An antibody Fv against the flagellar secretion chaperone FliS

The binder covered a mostly helical surface of FliS from Photobacterium, taking in the lysine- and arginine-rich N-terminal stretch and the helices that follow it. Structures and binding outcomes alike came from computation, and no experiment backed them.

Target: MKGTIRKKTYKKTQTSEVAGLSQYALTMRLYKEMLRRLEVCEYAMNNRPALGAKFFDLKSTSLGKVLAISAYLIETTDKSADTVISDIFIQMYTYVYQNAMDANLRVELASTQRAKEMVTKIIEVWGVIPETSRY

Starting Fv: VH: EVQLEESGPELVRPGTSVKISCKASGYTFTFYFIGWVKQRPGHGFEWIGDIEPADGDTTNNEKFRGKAILTADTSSSTAYMQLSSLTSEDSAVYFCARDSDKSDGMLYWGQGTSVTVSS VL: DIVLTQAAFSNPVTLGASASISCRSSKSLEDDDGLEWLYWYLQKPGQSPQLLIYQAYLRESGAPDRFSGSGSGTDFTLRISRVEAEDVGVYYCAQSLEDPVTFGGGTKLEIK

Structure prediction before any mutation:
């Protein structure tokens, strides 16, 4: 039953529709969604017997979101303003993408954890970069 | 280090308004939502609404339509809630809270602001 | 609105024993992806609430590992192993599947 989703939840999952939201804030929301999904996936992998059939649903939907977001970030990162910084973030997003793919295809806890560790670092780094440097 | 400091206790008359502030520090104010909840003995917690400081957009509980107005000032990293047309039913402790990186859960809370509406 | 129901008091427990606190939702809290949008908060006497559990079973950083959440759909349980004196307070479940966000009435943990 999907009838009334929270406005906050809907807004947090949108990548392109929030007029007036800075790229700085929008990008942070995408990172947080990846982190949440990796937490769910890690839990699922550590509790597979208890979850039964729900395991594949949680794993696949969560890692699918991580793949979609990381691919979007790779594609849309602006390279024109500062190629050193943008290249570093694209490399970090690529690492997340690759490990999320491995986690999904091979059902691997270690790959899930590596992706989660990288998203955590991305959030930390993004939060200390001055807003003017984040085009 | 994340801290939310709410304004002090209020003793006010029925029919007036009060504005509660919630000053945030220790994090980037525009990265997180601020939620507001009301706590009364015997009524538990009631969610009033959320505000996204980055664009000022709010999600509001219909029970508080016309009662509570949520705003934020990014230059001072402060969220506000204005309560209007106060009655004894508005006497409560009001909390602001910042959400989590990992969920919609309220992770860091202000200390609460006591509002007493006295005839 | 989604109604969350909790008993007002837990069964009294001795220090070091386990306690369980239940929450029942008037509607399933599971979304289309299988995520459970249920939270557990502790409010100790004279303090602001503290988030313990999100997504029904994930422990928030800073919550002791003796707290665990379980359940799905409409029935949820918070378990506290090796109860300590500092665990005294009122435990609230909350949901964020739908607006408005709603809370249970709270369950006071009693130590014998």

Numbering is sequential along each chain, not by an antibody scheme. Binder residues are labelled heavy or light, and all others belong to the target. Each round made one swap in the parent sequence, the best design up to that point.

The first round tried light L58V in CDR-L2, where the leucine lay against Glu39, Val40 and Tyr43. The variant was predicted to bind far worse, and it could not be placed on the target with confidence. Valine is shorter and branches nearer the backbone, so it probably could not fill the same patch.

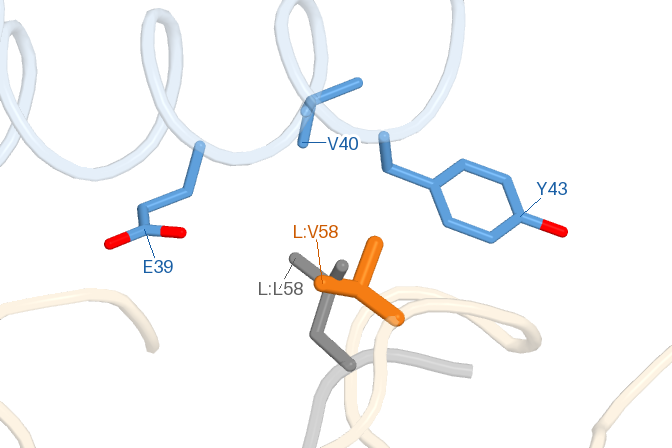
Light L58V beside target Glu39, Val40 and Tyr43, with the old side chain gray, the new one orange and target residues blue. Here and below, any dashes link polar atoms that lie close in one sampled model; the text follows the consensus of the predictions, so the two can differ.

Light S96D changed a CDR-L3 serine that only grazed Arg6 and Thr9. One would expect this variant to bind more tightly than the parent sequence, and it was carried forward. The aspartate held no lasting target contact. Elsewhere, heavy Asp57 paired with Lys8, heavy Asp99 moved from Lys8 to Lys32, and heavy Asp104 let go of Arg6. The benefit may have been indirect.

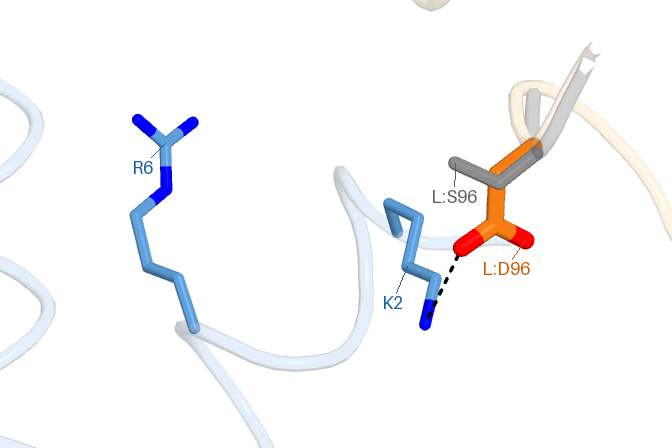
Light S96D with target Lys2 and Arg6.

Heavy D101V replaced a CDR-H3 aspartate in faint contact with Lys32, Leu35 and Ile123. In the model, the complex formed less readily. The valine did pack against Lys32 and Ile123, but that may not have made up for removing a negative charge from such basic surroundings.

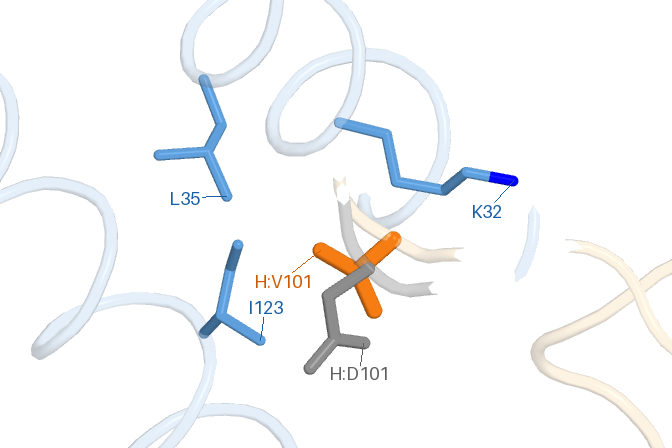
Heavy D101V with target Lys32, Leu35 and Ile123.

Next came heavy S100R, at a CDR-H3 serine that brushed Lys32. Taken on its own, the swap was predicted to disfavor binding strongly. The arginine formed a salt bridge with Glu39, but the binder shifted, bringing heavy Lys102 close to Arg29 and pulling heavy Phe31 off Trp126 and Gly127. Repulsion and lost packing likely outweighed the new pairing.

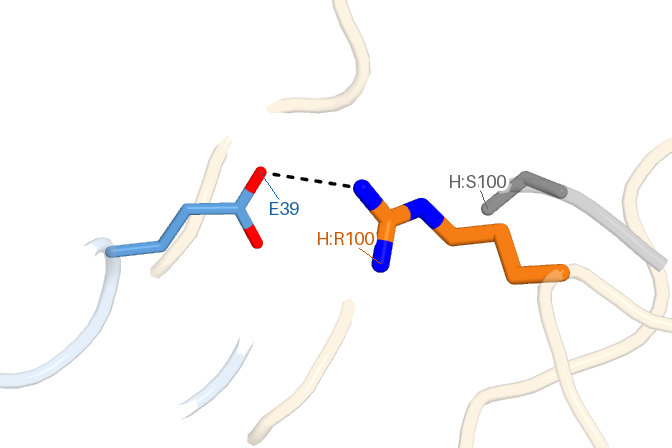
Heavy S100R with target Glu39.

Heavy D99E lengthened a CDR-H3 acid that was paired with Lys32. The computed estimate was that binding stayed about the same, and the parent sequence was kept. The glutamate reached Arg29 as well as Lys32, while Lys8 switched from heavy Asp57 to heavy Asp50. With the charge preserved, the interface seemed mostly to trade partners.

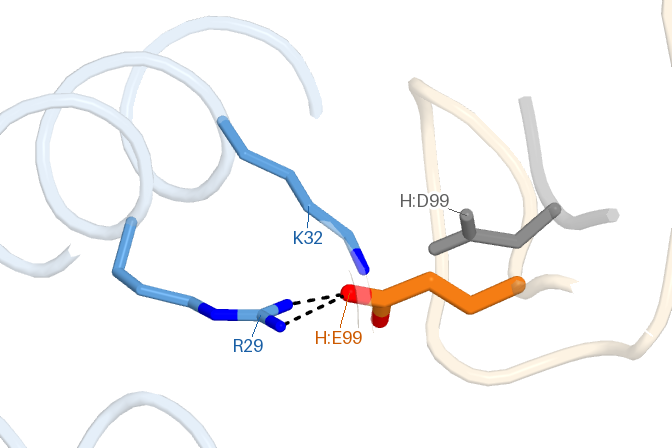
Heavy D99E with target Arg29 and Lys32.

Heavy T28I altered a CDR-H1 threonine resting on Tyr24. Its predicted effect on binding was essentially null. The isoleucine lay against Gly127 instead, apparently exchanging one modest contact for another.

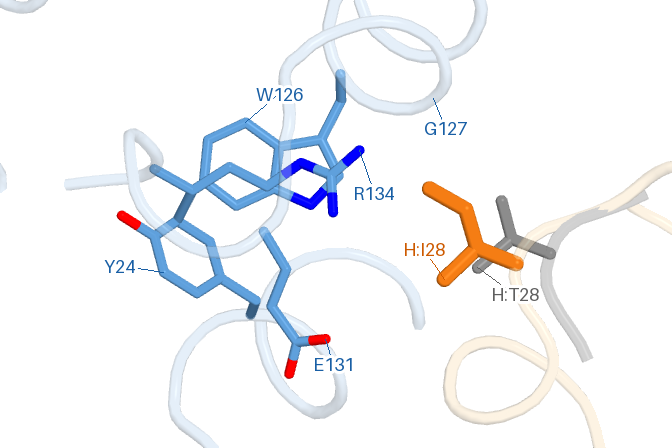
Heavy T28I with target Tyr24, Trp126 and Gly127.

In CDR-L1, light L35A trimmed a leucine that sat against Val40. The variant was predicted to bind far worse, and no reliable arrangement of the complex emerged. Alanine's methyl group presumably left Val40 uncovered. Light Leu58 touched the same valine, which suggested that the two leucines shared a hydrophobic anchor.

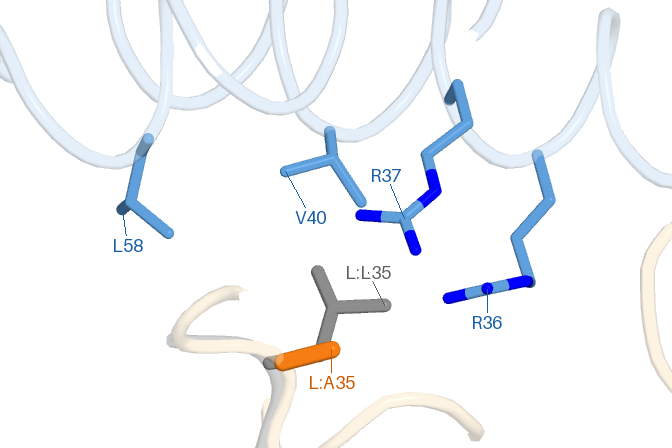
Light L35A with target Arg36, Arg37, Val40 and Leu58.

Heavy T30P was made at a CDR-H1 threonine that skimmed Tyr24 and Ala25. One would expect the variant to bind about as tightly as the parent sequence. The proline met Leu21, heavy Asp104 regained Arg6, and heavy Asp57 lost Lys8. The loop appeared to accept the rigid ring without profiting from it.

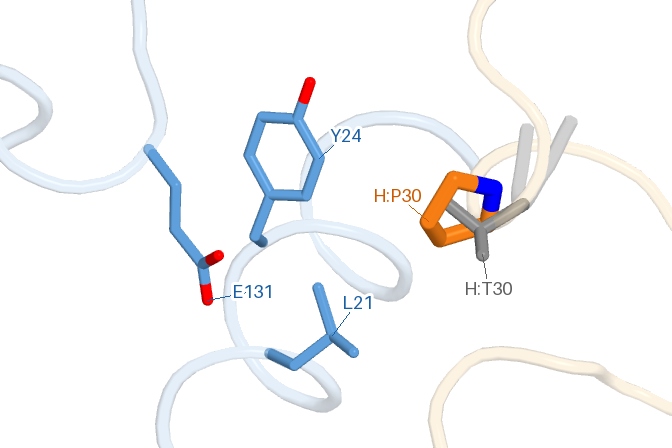
Heavy T30P with target Leu21, Tyr24 and Glu131.

Heavy D104V replaced a CDR-H3 aspartate that had no persistent target contact in this parent sequence. The modelled complex formed about as readily as before. The valine leaned on Arg36, and hydrogen bonds appeared from light Tyr54 to Glu39 and from light Gln55 to Arg36. An unpaired acid was perhaps cheap to lose, though the added contacts brought no clear gain.

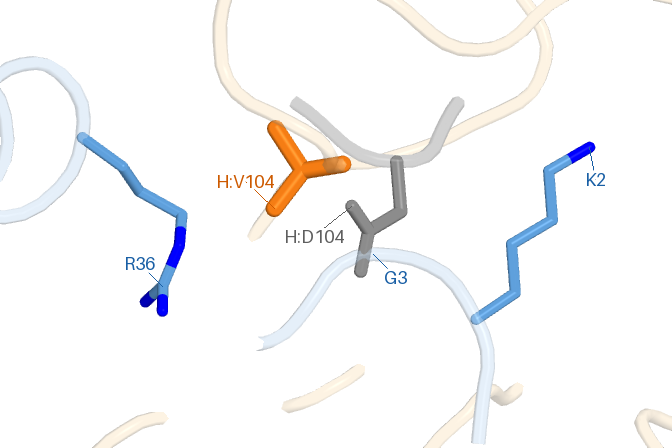
Heavy D104V with target Lys2, Gly3 and Arg36.

Heavy F31Y added a hydroxyl to a CDR-H1 ring nestled among Tyr24, Met28, Trp126 and Gly127, at a residue that also made a backbone hydrogen bond to Lys32. By itself, the swap appeared to disfavor binding in the prediction. The tyrosine touched only Tyr24 and Ala25, and the salt bridges of heavy Asp57 to Lys8 and heavy Asp99 to Lys32 disappeared. The polar tip probably fitted poorly in this largely nonpolar niche.

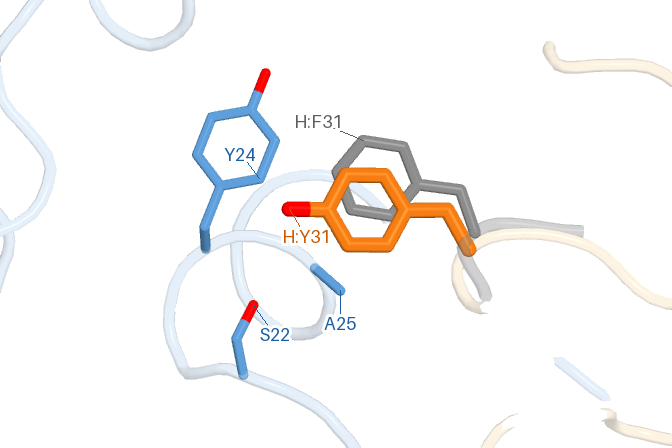
Heavy F31Y with target Ser22, Tyr24 and Ala25, the old binder overlaid on the new pose.

Light E36W took a CDR-L1 glutamate out of its salt bridge with Lys54. The model suggested that binding was roughly unchanged. The tryptophan lay along Lys54 and the target's Leu58, so nonpolar contact plausibly compensated for the lost charge pair.

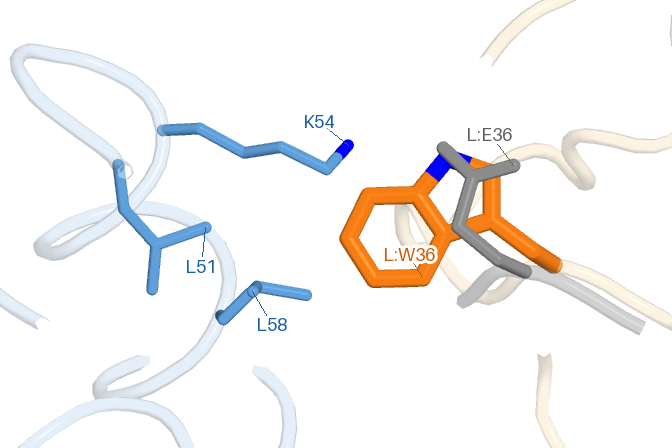
Light E36W with target Leu51, Lys54 and Leu58.

Light D96Q returned to the CDR-L3 aspartate, which had no stable hold on the target. The predicted effect on binding was strongly favorable, and this variant became the parent sequence. The glutamine only brushed Arg6, Lys8 and Thr9, but the binder settled differently. Heavy Phe33 met Lys12, and heavy Glu52 and heavy Asp55 paired with Lys11, while heavy Phe31 left Met28 and Trp126. Since aspartate had beaten serine and neutral glutamine beat both, charge alone was no explanation. This position more likely influenced how the surrounding loops met the target's N-terminal stretch.

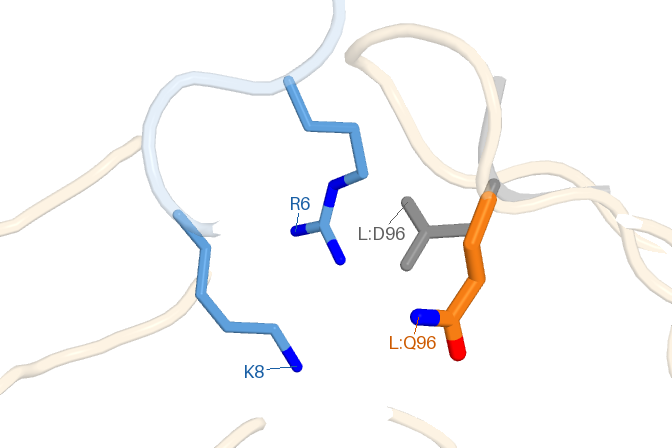
Light D96Q with target Arg6 and Lys8, the old binder overlaid on the new pose.

Next door, light L97F changed a leucine whose backbone was hydrogen-bonded to the backbone of Arg6. The variant was predicted to bind worse. The phenylalanine kept that bond and added contact with Ile5, and heavy Phe31 returned to Met28 and Trp126. However, heavy Asp101 lost Lys12, heavy Lys102 lost Arg36, and light Leu35 lost Arg37. The bulkier ring may have nudged the binder away from these more central contacts.

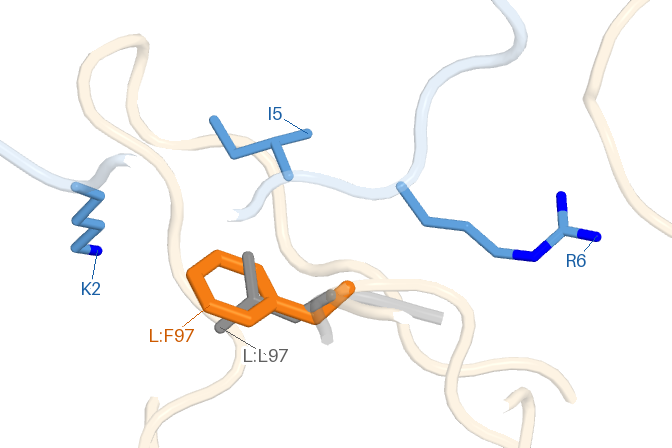
Light L97F with target Lys2, Ile5 and Arg6.

Heavy D50Y replaced a CDR-H2 aspartate that formed a salt bridge with Arg6. One would expect the variant to bind more weakly than the parent sequence. The tyrosine reached Ile5, but the binder moved, separating heavy Phe33 from Lys12 and both heavy Glu52 and heavy Asp55 from Lys11. A small acid evidently suited this basic stretch better than a large neutral ring.

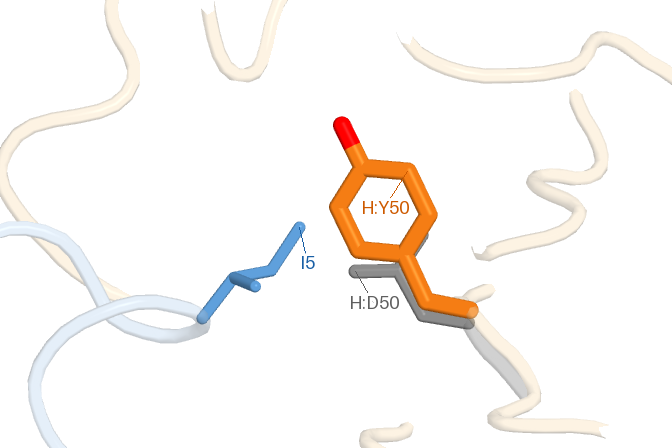
Heavy D50Y with target Ile5, the old binder overlaid on the new pose.

Heavy S103M enlarged a CDR-H3 serine in slight contact with Arg36. The complex was predicted to form much less readily. The methionine lay against Arg29 and Lys32 in a shifted pose, where heavy Asp101 lost Lys12 and Lys32, and heavy Asp104 lost its backbone hydrogen bond to Lys8. The long side chain probably crowded its acidic neighbors out of place.

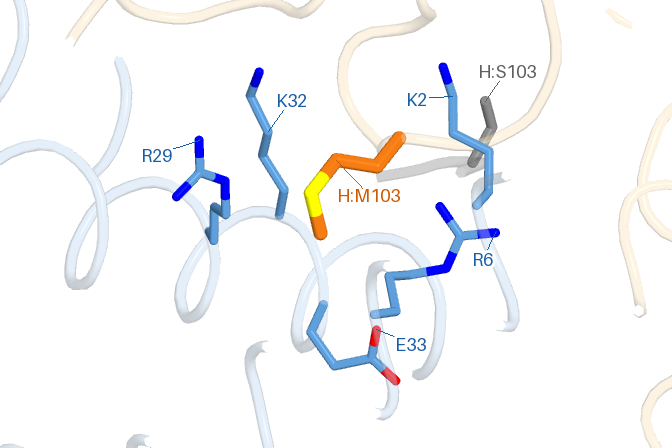
Heavy S103M with target Arg29, Lys32 and Glu33.

The best design overall came from the light D96Q round and differed from the start only by light S96Q. It was predicted to bind far better than the starting Fv, with a confidently modelled interface.

Final Fv: VH: EVQLEESGPELVRPGTSVKISCKASGYTFTFYFIGWVKQRPGHGFEWIGDIEPADGDTTNNEKFRGKAILTADTSSSTAYMQLSSLTSEDSAVYFCARDSDKSDGMLYWGQGTSVTVSS VL: DIVLTQAAFSNPVTLGASASISCRSSKSLEDDDGLEWLYWYLQKPGQSPQLLIYQAYLRESGAPDRFSGSGSGTDFTLRISRVEAEDVGVYYCAQQLEDPVTFGGGTKLEIK

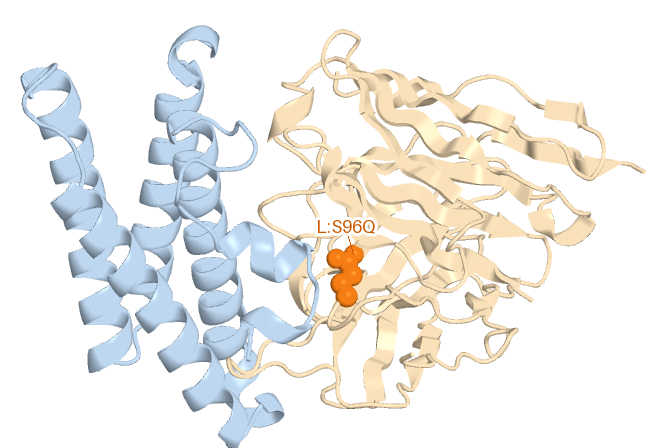
The final complex, with the target pale blue, the binder pale orange and the side chain that differs from the start as orange spheres.

The predictions favored a binder that met this basic surface with acids. In the final model, heavy Asp50 and light Asp99 held Arg6, while heavy Glu52, heavy Asp55 and heavy Asp57 gathered around Lys11. Heavy Asp99, heavy Asp101 and heavy Asp104 engaged Lys12 and the nearby basic residues, and heavy Lys102 paired with Glu39. Of these, only the acids at heavy 50 and heavy 101 were shown to matter by a swap.

The models also favored leucines at light 35 and light 58 over Val40, phenylalanine at heavy 31 beside Tyr24, glutamine at light 96, and small serines at heavy 100 and heavy 103. Heavy 28, heavy 30, heavy 104 and light 36 tolerated the swaps tried, as did heavy 99 with its charge kept, though all were tested before the glutamine changed the pose. The predictions argued against shortening either anchoring leucine, adding a hydroxyl at heavy 31, placing long side chains at heavy 100 or heavy 103, and putting aromatic rings at heavy 50 or light 97, where a new local contact came at the expense of others.